# Mutating a helical minibinder against a DNA polymerase V subunit

The binder covered a patch of largely hydrophobic strands, edged by loops bearing charged side chains, on the autoproteolytic subunit of translesion error-prone DNA polymerase V from Bifidobacteriaceae. All structures and outcomes here were computed, and none was checked by experiment.

Target sequence: MNKHSSSPEETHVLSIASLHRAPRPIPEALEAVHAGFPSVAQDYFFSDFSFDENIITHPATTYAVRVAGDSMQGAGIFDGDLLLVDRALDAEDSDIVIAALDGELTVKRLIAQPGVPPYLHPENPRYPNIAISDLQDFLIWGVVIGNYHFLSRKDSSWRPA

Starting binder, 63 residues: SLTSAELQQLLQEFFQLSKEYPLTLEDIEQQERIMLEMAGGNEEMQERIRRMMDMFKRFIPNQ

Predicted starting complex, target first:
């Protein structure tokens, strides 16, 4: 197992990248459907799926964020994962966020319920909650809207160096 | 003189601006200079400013 970090640690940011535009659906396939030539292949492969158009709501403010560490495993975020993070969203209770803590970026769940002092919750019982009132320089960098966990290690250009 | 609470508010406001507008490295460096001037000779305050603004330089996207 080729990990960039060999030890347990708070889930933290390694790198941030702007999203490139994905290839657009092929217009010729749409024209064929319009012309009324249905087939078994057209019934199942009617048009290309565009990740940018169907999953990423705000592409100009959404970033791919590489992380390391294991403090968020209970949320399905593992060492080496690639997160999709939207900076235009206002963080709400129970959102997973990229938090800026004392000059470093980390990944936590925000707990901000009425009547309870707000805190940051790691999704791993080995790591403590962090009361926001205890932090001098707390900022929310962005809201995590999804993650990609690499199941194949062979041909990923996004693997850490 | 700049208080800790005033600095936190300035940092929050500048960070919020970074979400609404594409800030350049020059913008971040200019804000840093302004905040350092407001801190005067307070060494602890200056180190806090440098730490947070260095984080902004690394992690706020330049558009």
């Amino acid at each position: 197992m080729n990990k960039h970090s060999s030890s347990p640690e708070e889930t933290h940011v390694l790198s941030i990248a702007s999203l490139h535009r994905a290839p657009r659906p092929i217009p010729e396939a749409l024209e064929a459907v319009h012309a009324g030539f249905p087939s078994v292949a057209q019934d199942y492969f009617f048009s290309d799926f565009s990740f940018d158009e169907n999953i990423i709501t705000h592409p100009a403010t959404t970033y791919a964020v590489r992380v390391a560490g294991d403090s968020m495993q209970g949320a399905g975020i593992f060492d080496g994962d690639l997160l999709l993070v939207d900076r235009a969203l206002d963080a709400e209770d129970s959102d997973i966020v990229i938090a800026a803590l004392d000059g470093e970026l980390t990944v936590k769940r925000l707990i901000a319920q009425p009547g309870v002092p707000p805190y940051l919750h790691p999704e791993n019982p080995r790591y403590p909650n962090i009361a926001i009132s205890d932090l001098q320089d707390f900022l929310i960098w962005g809201v995590v809207i999804g993650n990609y966990h690499f199941l194949s290690r062979k041909d990923s250009s996004w693997r850490p160096a | 003189s700049l208080t800790s609470a005033e600095l936190q508010q300035l940092l929050q406001e500048f960070f919020q601006l970074s979400k609404e507008y594409p800030l350049t490295l020059e913008d971040i460096e200019q804000q840093e200079r302004i905040m350092l001037e407001m801190a005067g000779g307070n060494e602890e305050m200056q180190e806090r400013i440098r730490r947070m603004m260095d984080m902004f330089k690394r992690f706020i996207p330049n558009q």

Binder helix 1 ran along target residues 138 to 141 and reached target Arg87, while helix 3 covered target Leu105, Asp137 and Leu139. Below, residues belong to the binder unless assigned to the target.

## Lys19→Trp and Arg48→His

The calculation disfavored Lys19→Trp with Arg48→His relative to the start. Lys19 had hydrogen-bonded to the backbone of target Ile140, and Arg48 had formed a salt bridge with target Asp137. Removing these long cationic side chains may have cost both interactions, but the variant could not be placed reliably.

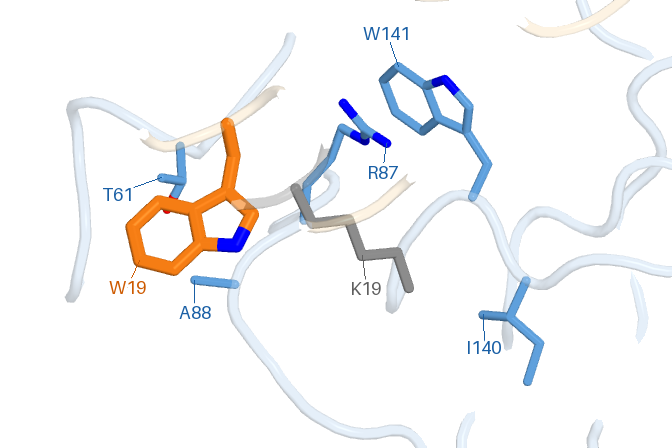
Lys19→Trp near target Arg87, Ile140 and Trp141, with the old side chain gray, the new one orange and target residues blue. Throughout, dashed lines are the polar contacts of just the one model drawn; the text goes by what most predictions agree on, which may be fewer bonds.

## Phe15→Asn and Pro22→Leu

Phe15→Asn with Pro22→Leu was predicted to bind far more tightly and became the running best. Phe15 had rested against target Leu139, Ile140 and Trp141. Asn15 kept the first contact and hydrogen-bonded to target Arg87 and the backbone of target Ile140. Its amide plausibly satisfied polar groups that a phenyl ring could not, although Leu22, in a loop off the interface, may also have contributed.

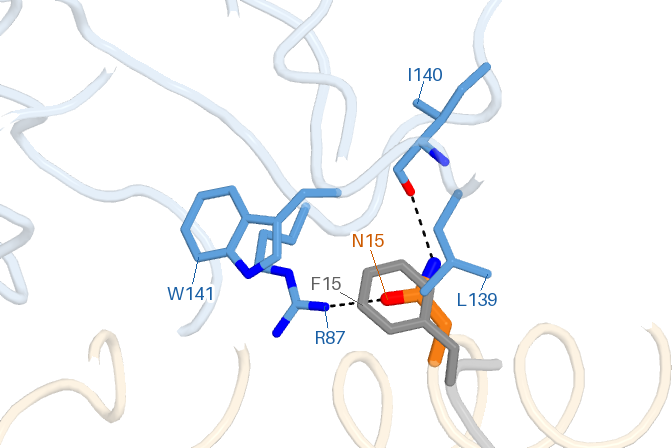
Phe15→Asn beside target Arg87, Leu139 and Ile140.

## Gln8→Tyr and Arg48→Val

Gln8→Tyr and Arg48→Val together were strongly disfavored by the calculation. Tyr8 lay against target Phe138 without the backbone hydrogen bond that Gln8 had made there. The short, neutral Val48 only grazed target Asp137, so the salt bridge disappeared too.

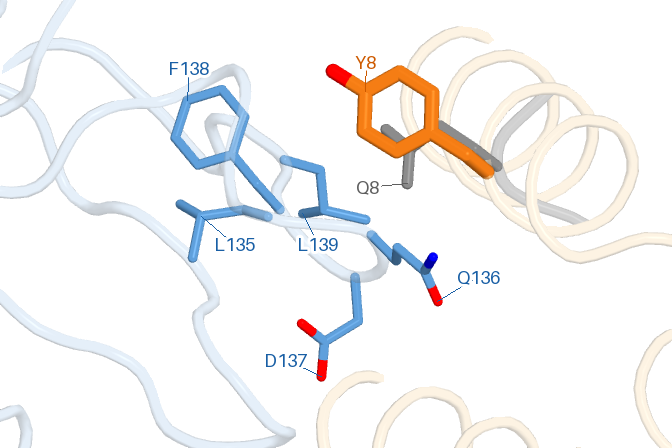
Gln8→Tyr beside target Asp137 and Phe138.

## Gln8→Leu and Glu44→Pro

Weaker binding was predicted for Gln8→Leu with Glu44→Pro. Leucine's side chain could not hydrogen-bond to the backbone of target Phe138, and Gln12 also lost its bond there. Pro44 gave up a marginal contact with target Gln136 and may have disturbed helix 3.

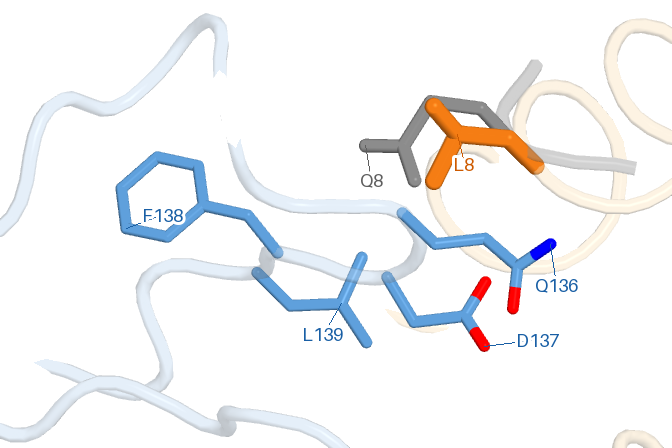
Gln8→Leu near target Gln136, Asp137 and Phe138.

## Gln16→Asp and Ile60→Met

The calculation favored Gln16→Asp with Ile60→Met, and both mutations were carried forward. Neither position touched the target consistently before or after, and Gln12 lost its hydrogen bond to target Phe138. The contacts did not explain the gain.

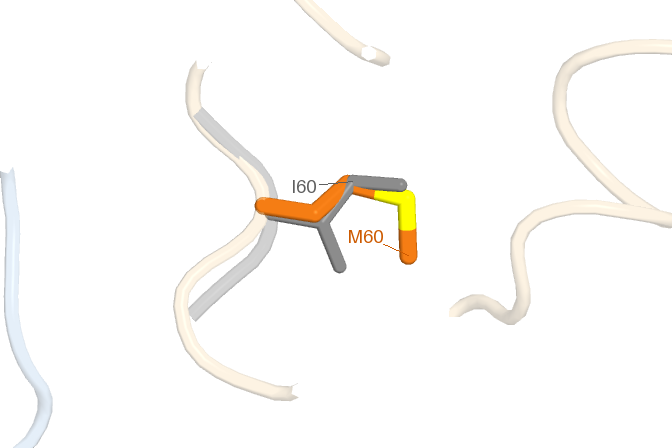
Ile60→Met, with no target residue near enough to draw.

## Lys19→Arg and Phe56→Asn

With Lys19→Arg and Phe56→Asn, the binder was predicted to bind much more weakly. Arg19 exchanged a hydrogen bond to target Ile140 for bonds to the backbone of target Arg87 and Leu89, plus a salt bridge with target Asp90. Asn56 lost the ring's contact with target Leu139. The new polar contacts apparently could not repay these losses.

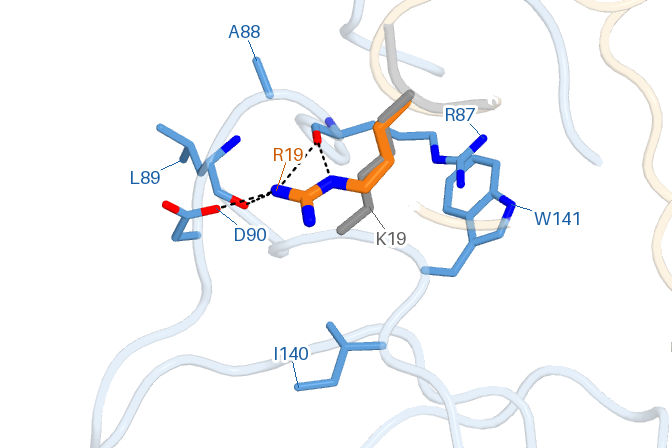
Lys19→Arg among target Arg87, Leu89, Asp90 and Ile140.

## Asn15→Met and Pro61→Gly

Asn15→Met with Pro61→Gly was disfavored by the calculation. Met15 touched target Leu139 and Trp141 but made neither of asparagine's hydrogen bonds, while Gly61 lost proline's contact with target Tyr63. This variant alone could not separate the two effects.

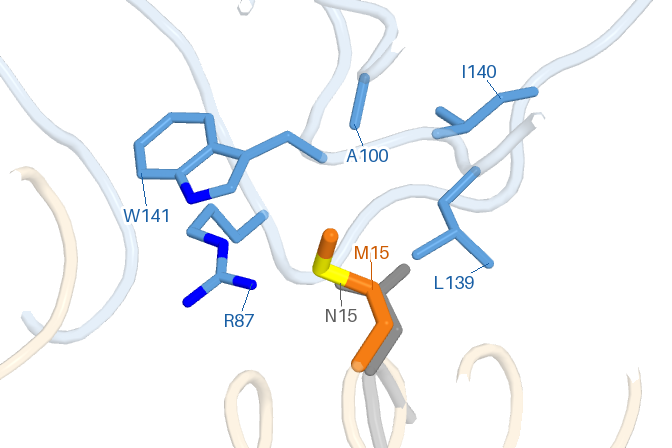
Asn15→Met beside target Arg87, Leu139 and Trp141.

## Gln8→Gly and Lys19→Gln

Predicted binding weakened with Gln8→Gly and Lys19→Gln. Each mutation removed a hydrogen bond to the target's backbone, at Phe138 and Ile140 respectively, although Gln19 still leaned on target Arg87. Glycine may also have loosened helix 1.

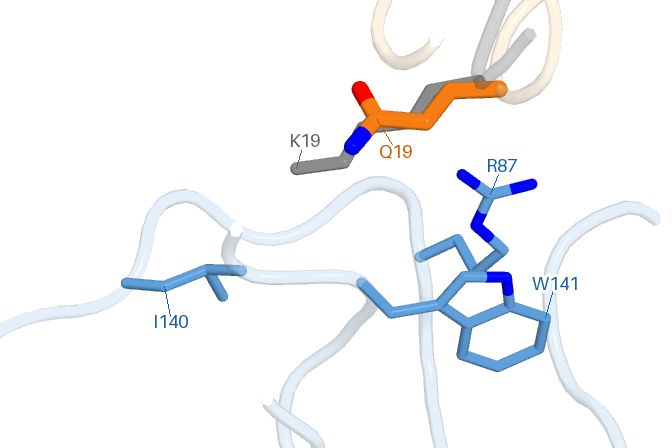
Lys19→Gln near target Arg87, Ile140 and Trp141.

## Arg48→Phe and Arg51→Tyr

The calculation heavily disfavored Arg48→Phe with Arg51→Tyr and gave no dependable model of the complex. Arg48 had paired with target Asp137, and Arg51 had brushed target Asp102 and Gly103. Neutral rings probably suited these acidic loops poorly.

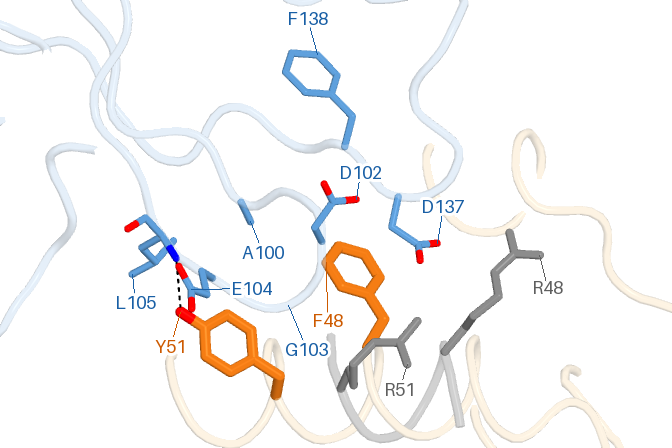
Arg48→Phe and Arg51→Tyr near target Asp102, Gly103 and Asp137.

## Asn15→Phe and Arg51→Glu

Much weaker binding was predicted for Asn15→Phe with Arg51→Glu, and the binder's placement was uncertain. Restoring phenylalanine removed the amide that had bonded to target Arg87 and Ile140, while Glu51 may have been repelled by target Asp102 and Asp137.

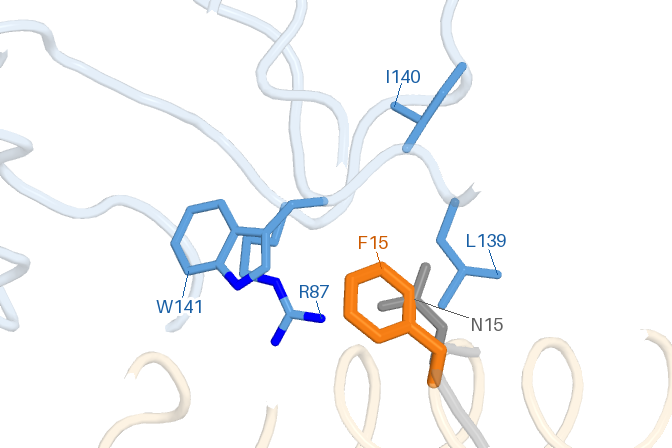
Asn15→Phe beside target Arg87, Leu139 and Ile140.

## Lys19→Arg and Met52→Leu

Lys19→Arg with Met52→Leu was predicted to bind far more weakly. Arg19 again reached target Asp90 at the expense of the bond to target Ile140. Met52 had spanned target Asp102, Asp137 and Leu139, whereas Leu52 touched only target Asp137, perhaps because the branched side chain lacked methionine's reach.

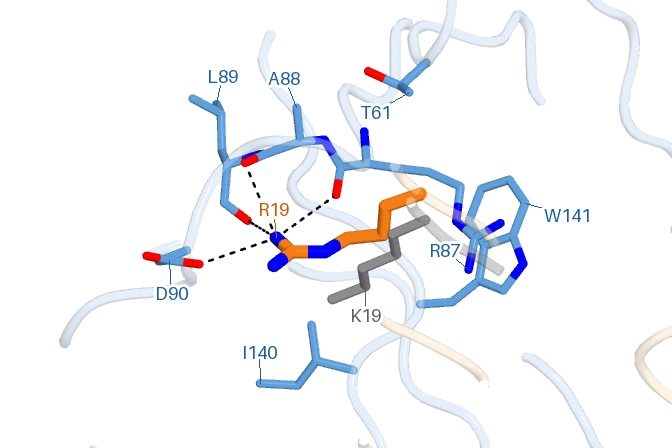
Lys19→Arg near target Arg87, Asp90 and Ile140.

## Tyr21→Lys, Met38→Arg and Pro61→Gly

Tyr21→Lys, Met38→Arg and Pro61→Gly were together favored by the calculation and entered the running best. Positions 21 and 38 made no lasting target contact. Gly61 gave up target Tyr63, and Arg58 lost its hydrogen bond to target Gly103, but Phe59 gained target Ser15 and Met60 settled against target Arg87 and Trp141. Glycine may have let the end of helix 3 adjust, though its effect was not isolated.

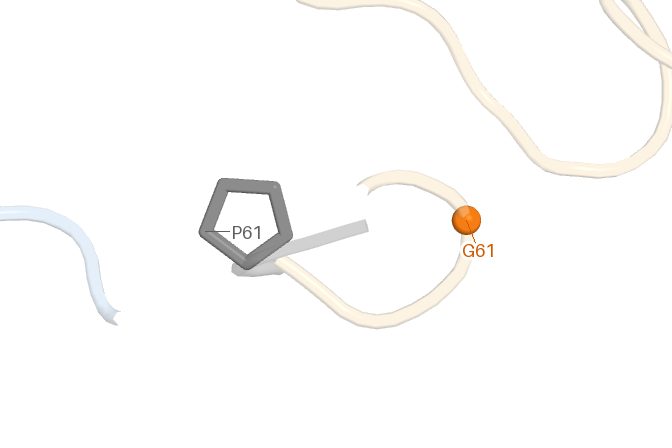
Pro61→Gly, with the old binder overlaid on the new pose and no target residue near enough to draw.

## Ser18→Glu and Phe56→Leu

The calculation strongly disfavored Ser18→Glu with Phe56→Leu. Ser18 had hydrogen-bonded to target Arg87, and Phe56 had covered target Leu139. Glutamate may have been too long despite its complementary charge, or leucine too small, but no trustworthy pose emerged to show which.

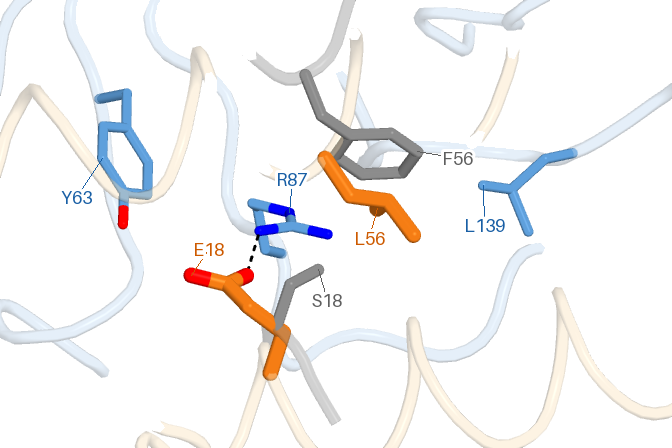
Ser18→Glu and Phe56→Leu near target Tyr63, Arg87 and Leu139.

## Lys19→Arg, Phe56→Ile and Arg58→His

Combining Lys19→Arg, Phe56→Ile and Arg58→His greatly weakened predicted binding. Arg19 once more paired with target Asp90, but Met60 left target Arg87. Ile56, though hydrophobic, lost contact with target Leu139, suggesting that size and shape mattered there. His58 surrendered only a glancing contact with target Leu14.

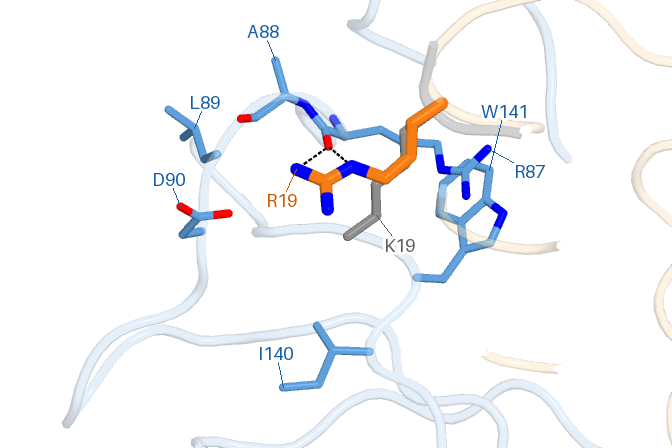
Lys19→Arg beside target Arg87, Leu89 and Asp90.

## Asn15→Met, Met52→Ile and Phe59→Ile

Asn15→Met, Met52→Ile and Phe59→Ile gave a variant predicted to bind much more weakly. Met15 lacked asparagine's hydrogen bonds, Ile52 retained only target Asp137, and Ile59 traded target Val13 and Ser15 for target Trp141. Phe56 also slipped off target Leu139, so the penalty may have had several sources.

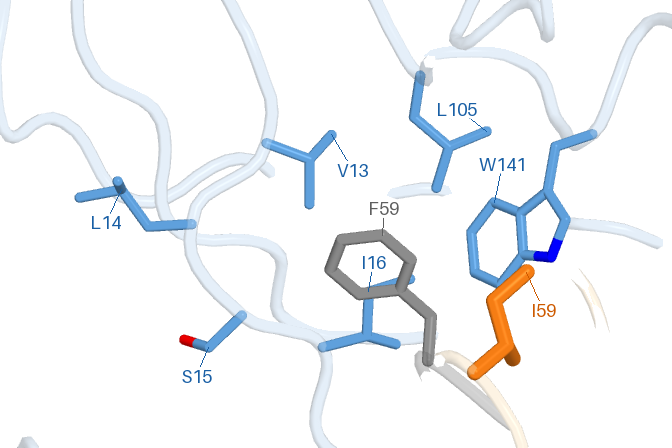
Phe59→Ile among target Val13, Ser15, Ile16, Leu105 and Trp141.

## Leu11→Met, Met52→Asn and Arg58→Tyr

The calculation disfavored Leu11→Met with Met52→Asn and Arg58→Tyr. Met11 kept target Leu139 but lost target Asp137, and Tyr58, like arginine, only skimmed target Leu14. Asn52 lost target Asp102 and Leu139, as leucine and isoleucine had, again suggesting a need for length at this position.

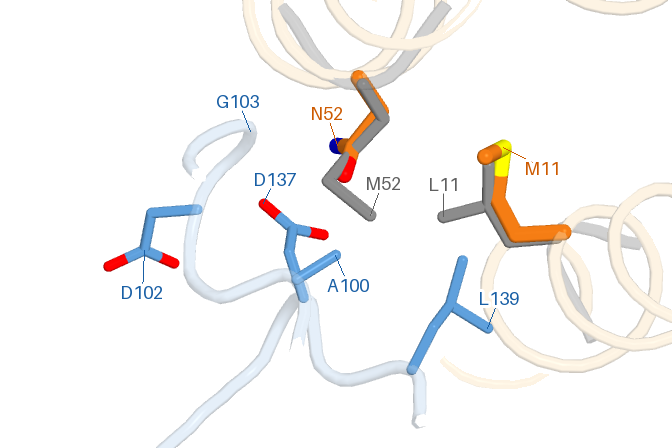
Met52→Asn and Leu11→Met near target Asp102, Asp137 and Leu139.

## The final design

The best design carried Phe15→Asn, Gln16→Asp, Tyr21→Lys, Pro22→Leu, Met38→Arg, Ile60→Met and Pro61→Gly. It was predicted to bind far more tightly than the start, through a confidently modelled interface.

Final sequence: SLTSAELQQLLQEFNDLSKEKLLTLEDIEQQERIMLERAGGNEEMQERIRRMMDMFKRFMGNQ

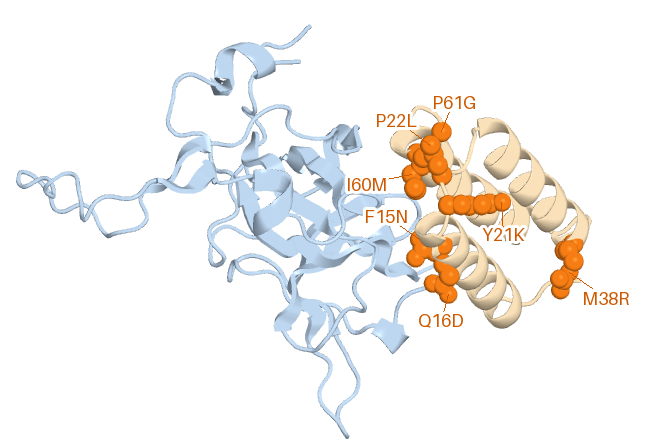
The final complex, with the target pale blue, the binder pale orange and side chains that differ from the start as orange spheres.

## What this target wants from a binder

Because mutations always came in groups, preferences at single positions are inferences. On helix 1, the predictions favored hydrogen-bonding side chains: Gln8 for the backbone of target Phe138, Asn15 for target Arg87 and the backbone of target Ile140, and the small Ser18 for target Arg87. Among them, Leu11 lay against target Asp137 and Leu139.

On helix 3, they favored positive charge at Arg48 and Arg51, facing target Asp137 and Asp102, followed by large hydrophobic side chains. The flexible Met52 and aromatic Phe56 covered target Leu139, Met55 and Phe59 covered target Leu105, and Met60 reached target Trp141.

The predictions argued against replacing the amides at 8 and 15, removing the positive charges at 48 and 51, or shortening the side chains at 52, 56 and 59. Every variant that replaced Lys19 was also disfavored, even when arginine added a salt bridge, so a new contact was not enough to make a better design.